Scientist: The target is an XRE family transcriptional regulator from Chitinophaga.

Target sequence: MNIGKAIQTLRTKKNITQKELAEKIGITQTGLSYIETGVKHPSENSLEKIANALGSSVAFIKLASLDLDKDVPQDKRAEFDELFPDFVATMQRLLIN

Starting minibinder sequence: MDELYEIMNPKTQIRFIKFFLRLEIEGEASEDDKELLFDLAKELVKEMKEKDEDADEEVVELEKALDKKEKVDPEELAKIVKKLIEKFEQ

Folding the sequences together gives this model.
């Protein structure tokens, strides 16, 4: 999972600066930058605050962060693709739009 | 229009829950998959409670199961989720 990238993309889509988001959730801008670049893993409490501030959910952020090569077993990948066609493109569209 | 609802509607959440719950039961879930399953189930409870303030027995069961954070039995969760699926898909 790349949670930091999903956070950064969703924040940018909503036109919220790192400074504004950091202030909303009660951390430093540097701390948020470390989370978004993957230097730091956010705590579950921070992730809940981030999700709420972005009008999203922890579940969606984690879905958008899925690494299909790692998080979906190879023998079940075809089934995943049938259940959720174009998953990667859909998540990218939802993060950007 | 809420673009997040295309993926985070209850019907789609249930499909993800079914998939990742099966991975957990079969012993193939990564730690990230287990965390995702938990958060998907939490989000489903939240949405169902917003829809119906009188908590359905199944929603109360799911919420109680999720509160056992340290040790959630996947087979118990599967039974609860199956009941919820039947209510949604009729």
């Amino acid at each position: 999972m790349n949670i930091g990238k999903a956070i950064q993309t969703l924040r940018t889509k909503k036109n919220i600066t790192q400074k504004e988001l950091a202030e909303k959730i009660g951390i430093t801008q540097t701390g948020l930058s470390y989370i978004e670049t993957g230097v730091k893993h956010p705590s579950e409490n921070s992730l809940e605050k981030i999700a709420n501030a972005l009008g999203s959910s922890v579940a969606f952020i984690k879905l958008a962060s899925l690494d299909l090569d790692k998080d979906v077993p190879q023998d079940k990948r075809a089934e995943f693709d049938e259940l959720f066609p174009d998953f990667v493109a859909t998540m990218q569209r939802l993060l950007i739009n | 229009m809420d673009e997040l609802y295309e993926i985070m509607n209850p019907k789609t959440q249930i499909r993800f829950i079914k998939f990742f719950l099966r991975l957990e039961i079969e012993g193939e879930a990564s730690e990230d998959d287990k965390e995702l399953l938990f958060d998907l189930a939490k989000e489903l409870v939240k949405e169902m409670k917003e829809k119906d303030e009188d908590a359905d027995e199944e929603v109360v069961e799911l919420e109680k199961a999720l509160d056992k954070k340290e040790k959630v039995d996947p087979e118990e969760l599967a039974k609860i989720v199956k009941k919820l699926i039947e209510k949604f898909e009729q």

All structures and binding effects here are computed, not measured.

Does the binder replacement D39S raise, lower or preserve predicted binding?

Colleague: It raises predicted binding, and this design becomes the reference. Asp39, on the binder's third helix, pairs with target Lys62 but sits near negatively charged Glu44. Serine hydrogen-bonds to Lys62 instead, probably keeping a useful link while relieving the repulsion.

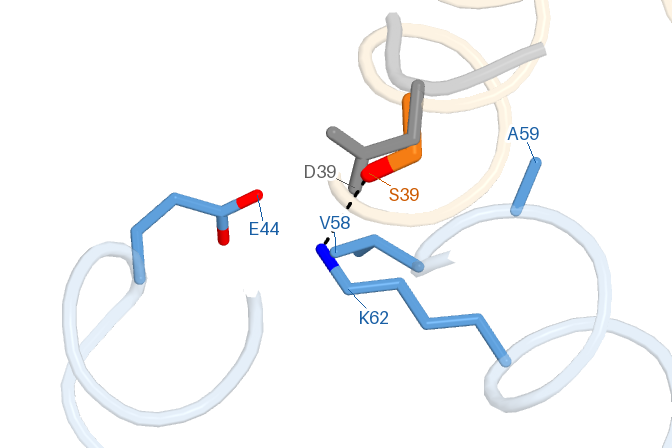
D39S, with the old side chain gray, the new one orange, and target Glu44, Val58, Ala59 and Lys62 blue. Here and below, any dashes link polar atoms that lie close in one sampled model; only those that persist from model to model count as bonds in the text.

Scientist: What happens if we go with F19L/L40N?

Colleague: Predicted binding gets much weaker. Phe19, on the binder's second helix, rests against target Val72 and Phe80, while binder Leu40 only grazes target Ala59. The variant has no reliable pose, and this design cannot separate the two effects.

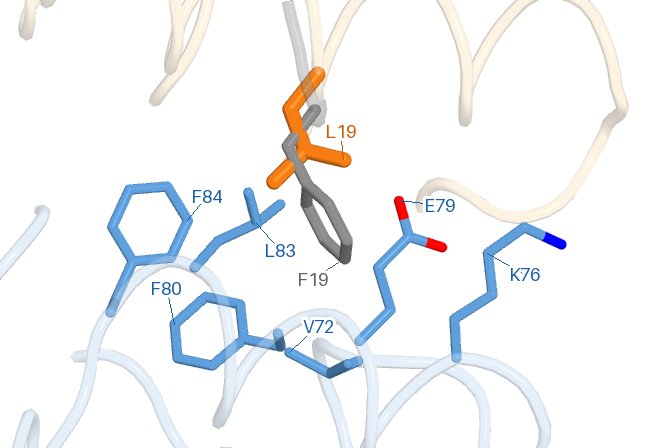
F19L laid onto the earlier pose, near target Val72, Lys76 and Phe80.

Scientist: Is modelled binding lower or higher after D33Y?

Colleague: Much lower in the model. Tyrosine removes a third-helix charge near target Asp71 and hydrogen-bonds to the backbone of Asp71 and Val72. However, binder Ser30 loses its hydrogen bond to Asp71, so the ring may disturb the local fit.

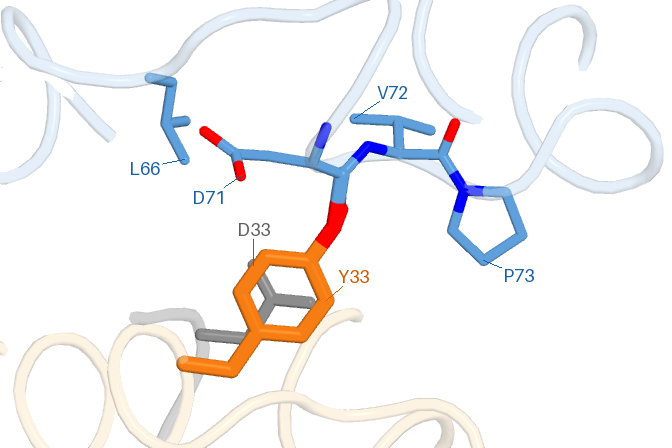
D33Y beside target Leu66, Asp71, Val72 and Pro73.

Scientist: Does L23H reduce the binder's predicted hold?

Colleague: Yes, the predicted hold drops sharply. Leu23, on the binder's second helix, touches target Pro73 and Lys76, whereas histidine keeps only Lys76. A more polar ring probably suits the proline's nonpolar surface less well.

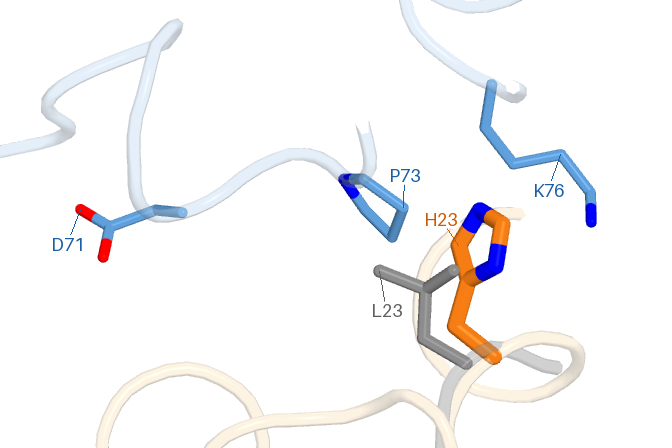
L23H with target Asp71, Pro73 and Lys76.

Scientist: What is the expected outcome of L23Y/S30Y relative to the reference?

Colleague: Binding is expected to be greatly impaired. Both tyrosines meet target Pro73, but binder position 23 loses target Lys76, and loop position 30 loses its hydrogen bond to target Asp71. The pose shifts, perhaps to accommodate the added bulk.

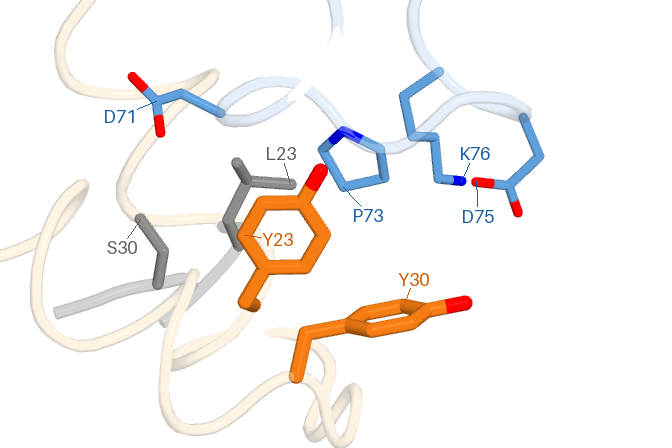
L23Y/S30Y near target Asp71, Pro73 and Lys76.

Scientist: Does F19L alone raise, lower or preserve predicted binding?

Colleague: It lowers predicted binding severely, again leaving no dependable pose. This replacement is therefore damaging even without L40N. Leucine is hydrophobic too, but apparently cannot match the aromatic ring's fit against target Val72 and Phe80.

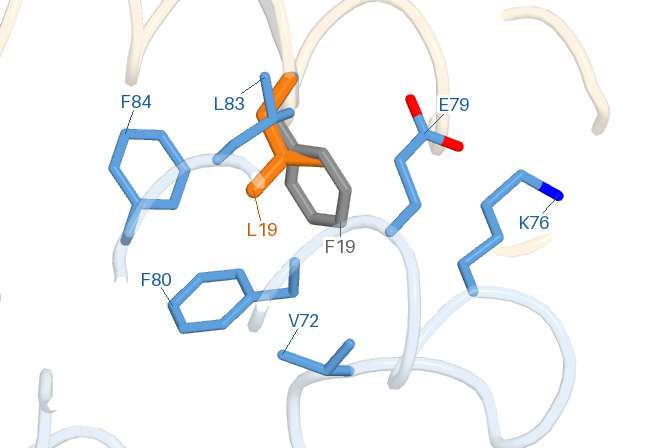
F19L overlaid on the earlier pose, with target Val72, Phe80 and Phe84.

Scientist: What happens with D32F?

Colleague: Predicted binding improves, so it joins D39S in the reference. Asp32, on the binder's third helix, puts a negative charge near target Asp71. Phenylalanine removes that charge and lies against target Lys62, Ser65, Leu66 and Asp71, plausibly trading repulsion for buried surface.

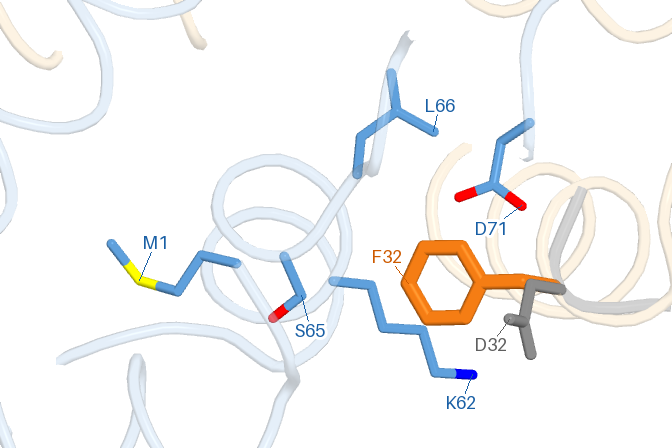
D32F among target Lys62, Ser65, Leu66 and Asp71.

Scientist: Is computed binding lower or higher after M8Y/R15W?

Colleague: Computed binding is lower. On the binder's first helix, position 8 keeps target Phe60 and exchanges Ala59 for Leu63. On the second, tryptophan keeps target Phe84 but loses arginine's hydrogen bond to the Leu83 backbone. Either replacement could be responsible.

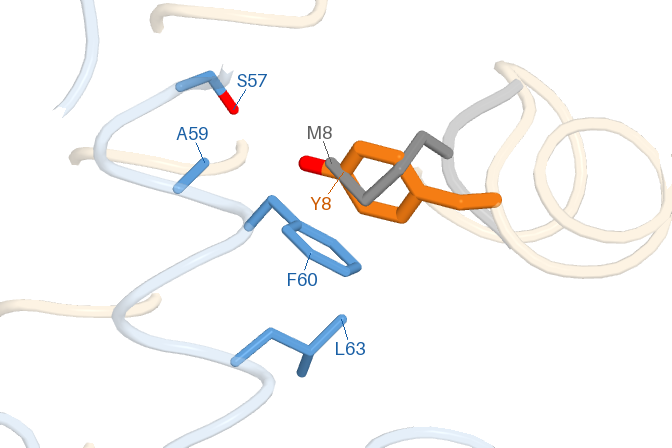
M8Y beside target Ala59, Phe60 and Leu63.

Scientist: Does F32M loosen the modelled hold?

Colleague: No, the modelled hold is about the same, and the reference keeps Phe32. Methionine retains target Lys62 and Asp71 but misses Ser65 and Leu66. Exchanging aspartate for a nonpolar side chain may matter more here than having a ring.

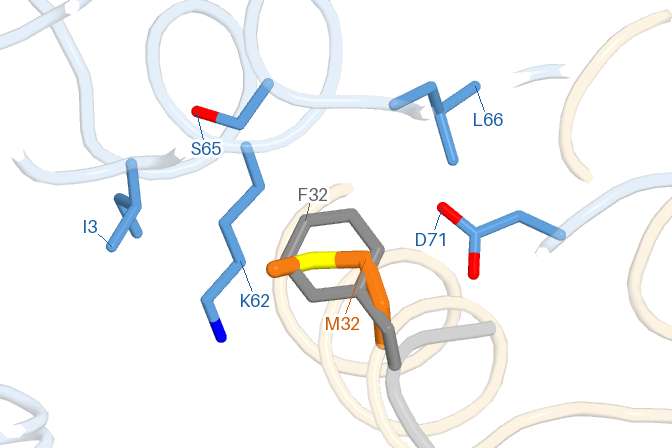
F32M with target Lys62, Ser65, Leu66 and Asp71.

Scientist: How is L36K expected to compare with the reference?

Colleague: Expected binding is badly impaired. Leu36, on the binder's third helix, nestles against target Lys62 and Leu63. Lysine instead forms a salt bridge with target Asp71 in a shifted pose, which apparently cannot repay the lost nonpolar packing.

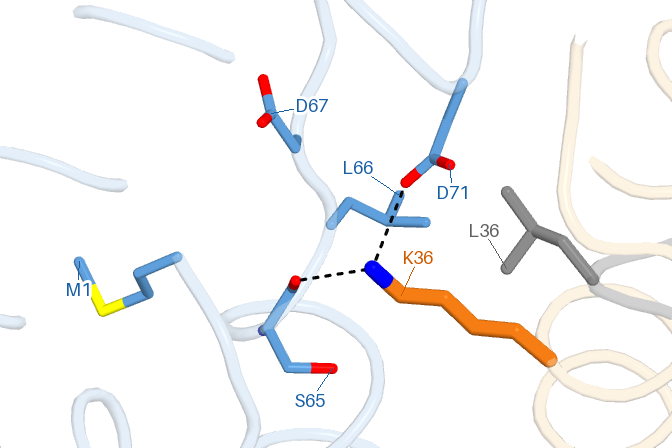
L36K, with the old binder laid onto the new pose, near target Ser65, Leu66 and Asp71.

Scientist: Does M1S/R15K raise, lower or preserve predicted binding?

Colleague: It raises predicted binding, and both replacements enter the reference. At the binder's N-terminus, Met1 has no stable contact, while serine just brushes target Leu94. Binder Lys15 stays against target Phe84 but loses the hydrogen bond to Leu83. These contacts do not explain the gain or show which replacement supplies it.

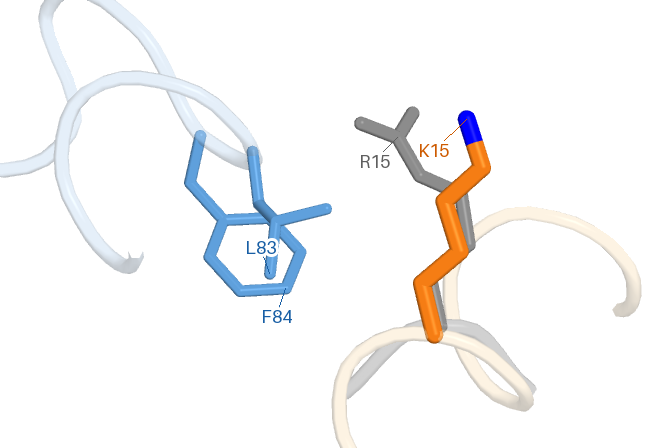
R15K next to target Leu83 and Phe84.

Scientist: What happens if we go with I7Y?

Colleague: Predicted binding is roughly unchanged, so Ile7 stays in the binder's first helix. Isoleucine touches target Met91, and tyrosine adds Thr90 and Leu94. Meanwhile, binder Met8 loses target Ala59 and Phe60, possibly offsetting that extra reach.

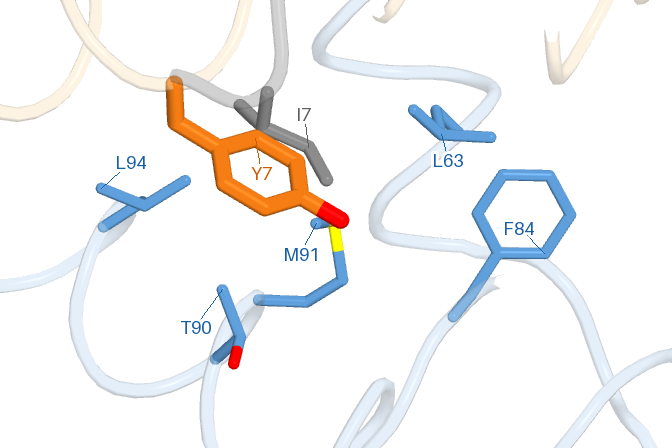
I7Y near target Thr90, Met91 and Leu94.

Scientist: Is modelled binding lower or higher after E28R/V45I?

Colleague: Neither; modelled binding is essentially the same, and the reference stands. Binder Glu28, in a loop, pairs with target Lys76 and sits near Asp75. Arginine pairs with Asp75 and sits near Lys76, so each has an attraction and a repulsion. Binder position 45 makes no lasting target contact either way.

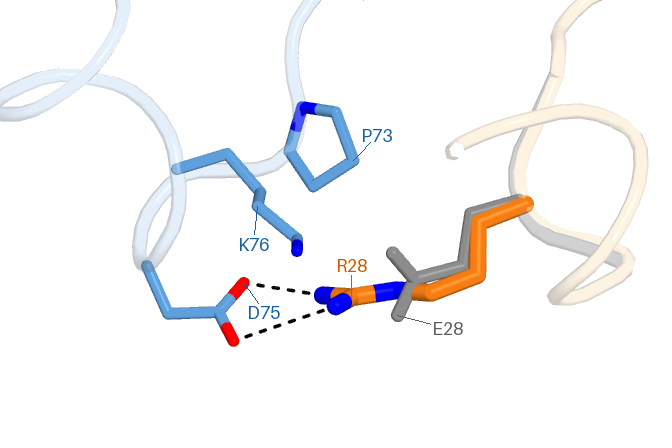
E28R with target Pro73, Asp75 and Lys76.

Scientist: Does E3V/K15W reduce the predicted hold?

Colleague: Yes, the predicted hold is reduced. On the binder's first helix, valine keeps target Leu94 but gives up glutamate's contact with Thr90 and salt bridge with Arg93. Tryptophan, like lysine, touches target Phe84. The lost bridge may matter, but both designs with binder Trp15 fare worse, so the cause is unresolved.

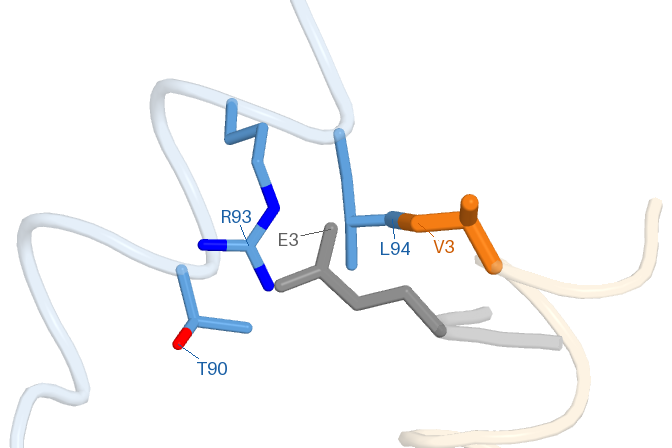
E3V beside target Thr90, Arg93 and Leu94.

Scientist: What is the expected outcome of E28D/L36A?

Colleague: Binding is expected to fall far below the reference. Binder Asp28 keeps the salt bridge with target Lys76 but loses Pro73. Binder Ala36 loses target Leu63 and scarcely reaches Lys62. That fits a need for leucine's packing, although neither replacement is isolated.

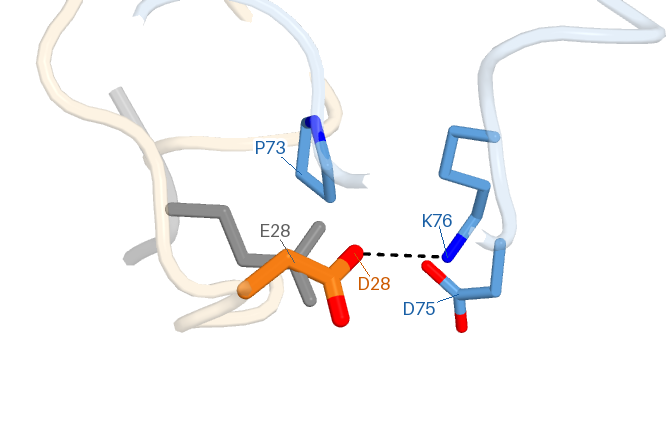
E28D near target Pro73, Asp75 and Lys76.

Scientist: Does F19K/E35A raise, lower or preserve predicted binding?

Colleague: It lowers predicted binding greatly, with no trustworthy pose. Lysine puts a charge where binder Phe19 meets target Val72, Lys76 and Phe80. Alanine removes the third-helix side chain that hydrogen-bonds to target His41. Given F19L, losing the ring is a likely cause, though E35A may contribute.

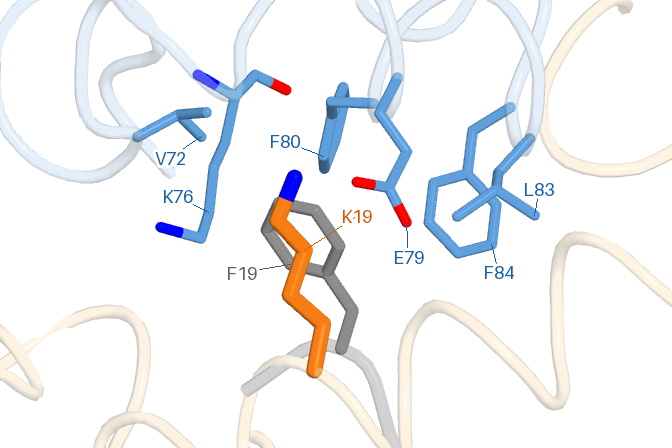
F19K laid onto the earlier pose, with target Val72, Lys76 and Phe80.

Scientist: Which design is best overall?

Colleague: The one carrying M1S/R15K/D32F/D39S, which is predicted to bind far better than the start, with a confidently modelled interface.

Its sequence: SDELYEIMNPKTQIKFIKFFLRLEIEGEASEFDKELLFSLAKELVKEMKEKDEDADEEVVELEKALDKKEKVDPEELAKIVKKLIEKFEQ

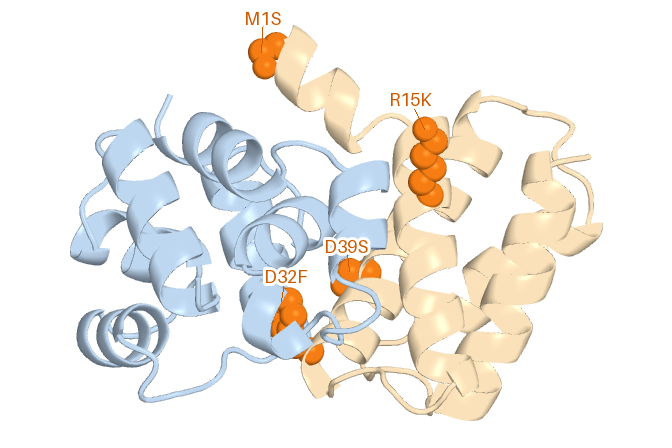
The final complex, with the target pale blue, the binder pale orange, and the M1S/R15K/D32F/D39S side chains as orange spheres.

Scientist: What does this target want from a binder?

Colleague: The predictions favor a closely fitted nonpolar core: binder Phe19 against target Val72 and Phe80, binder Leu23 against target Pro73, and binder Leu36 against target Lys62 and Leu63. Binder Leu4, Phe16 and Phe20 extend that surface, though no replacement tests them.

Near the target's acidic residues, they favor a small neutral hydrogen-bonding residue at binder position 39 and phenylalanine or methionine at 32. Binder Ser1 and Lys15 are favored as a pair, while position 7 tolerates tyrosine and 28 appears to accept either charge.

The predictions disfavor losing the ring at binder position 19, histidine at 23 and lysine at 36. They also disfavor tyrosine at 33, so removing a repulsive charge seems to help only when the new side chain fits.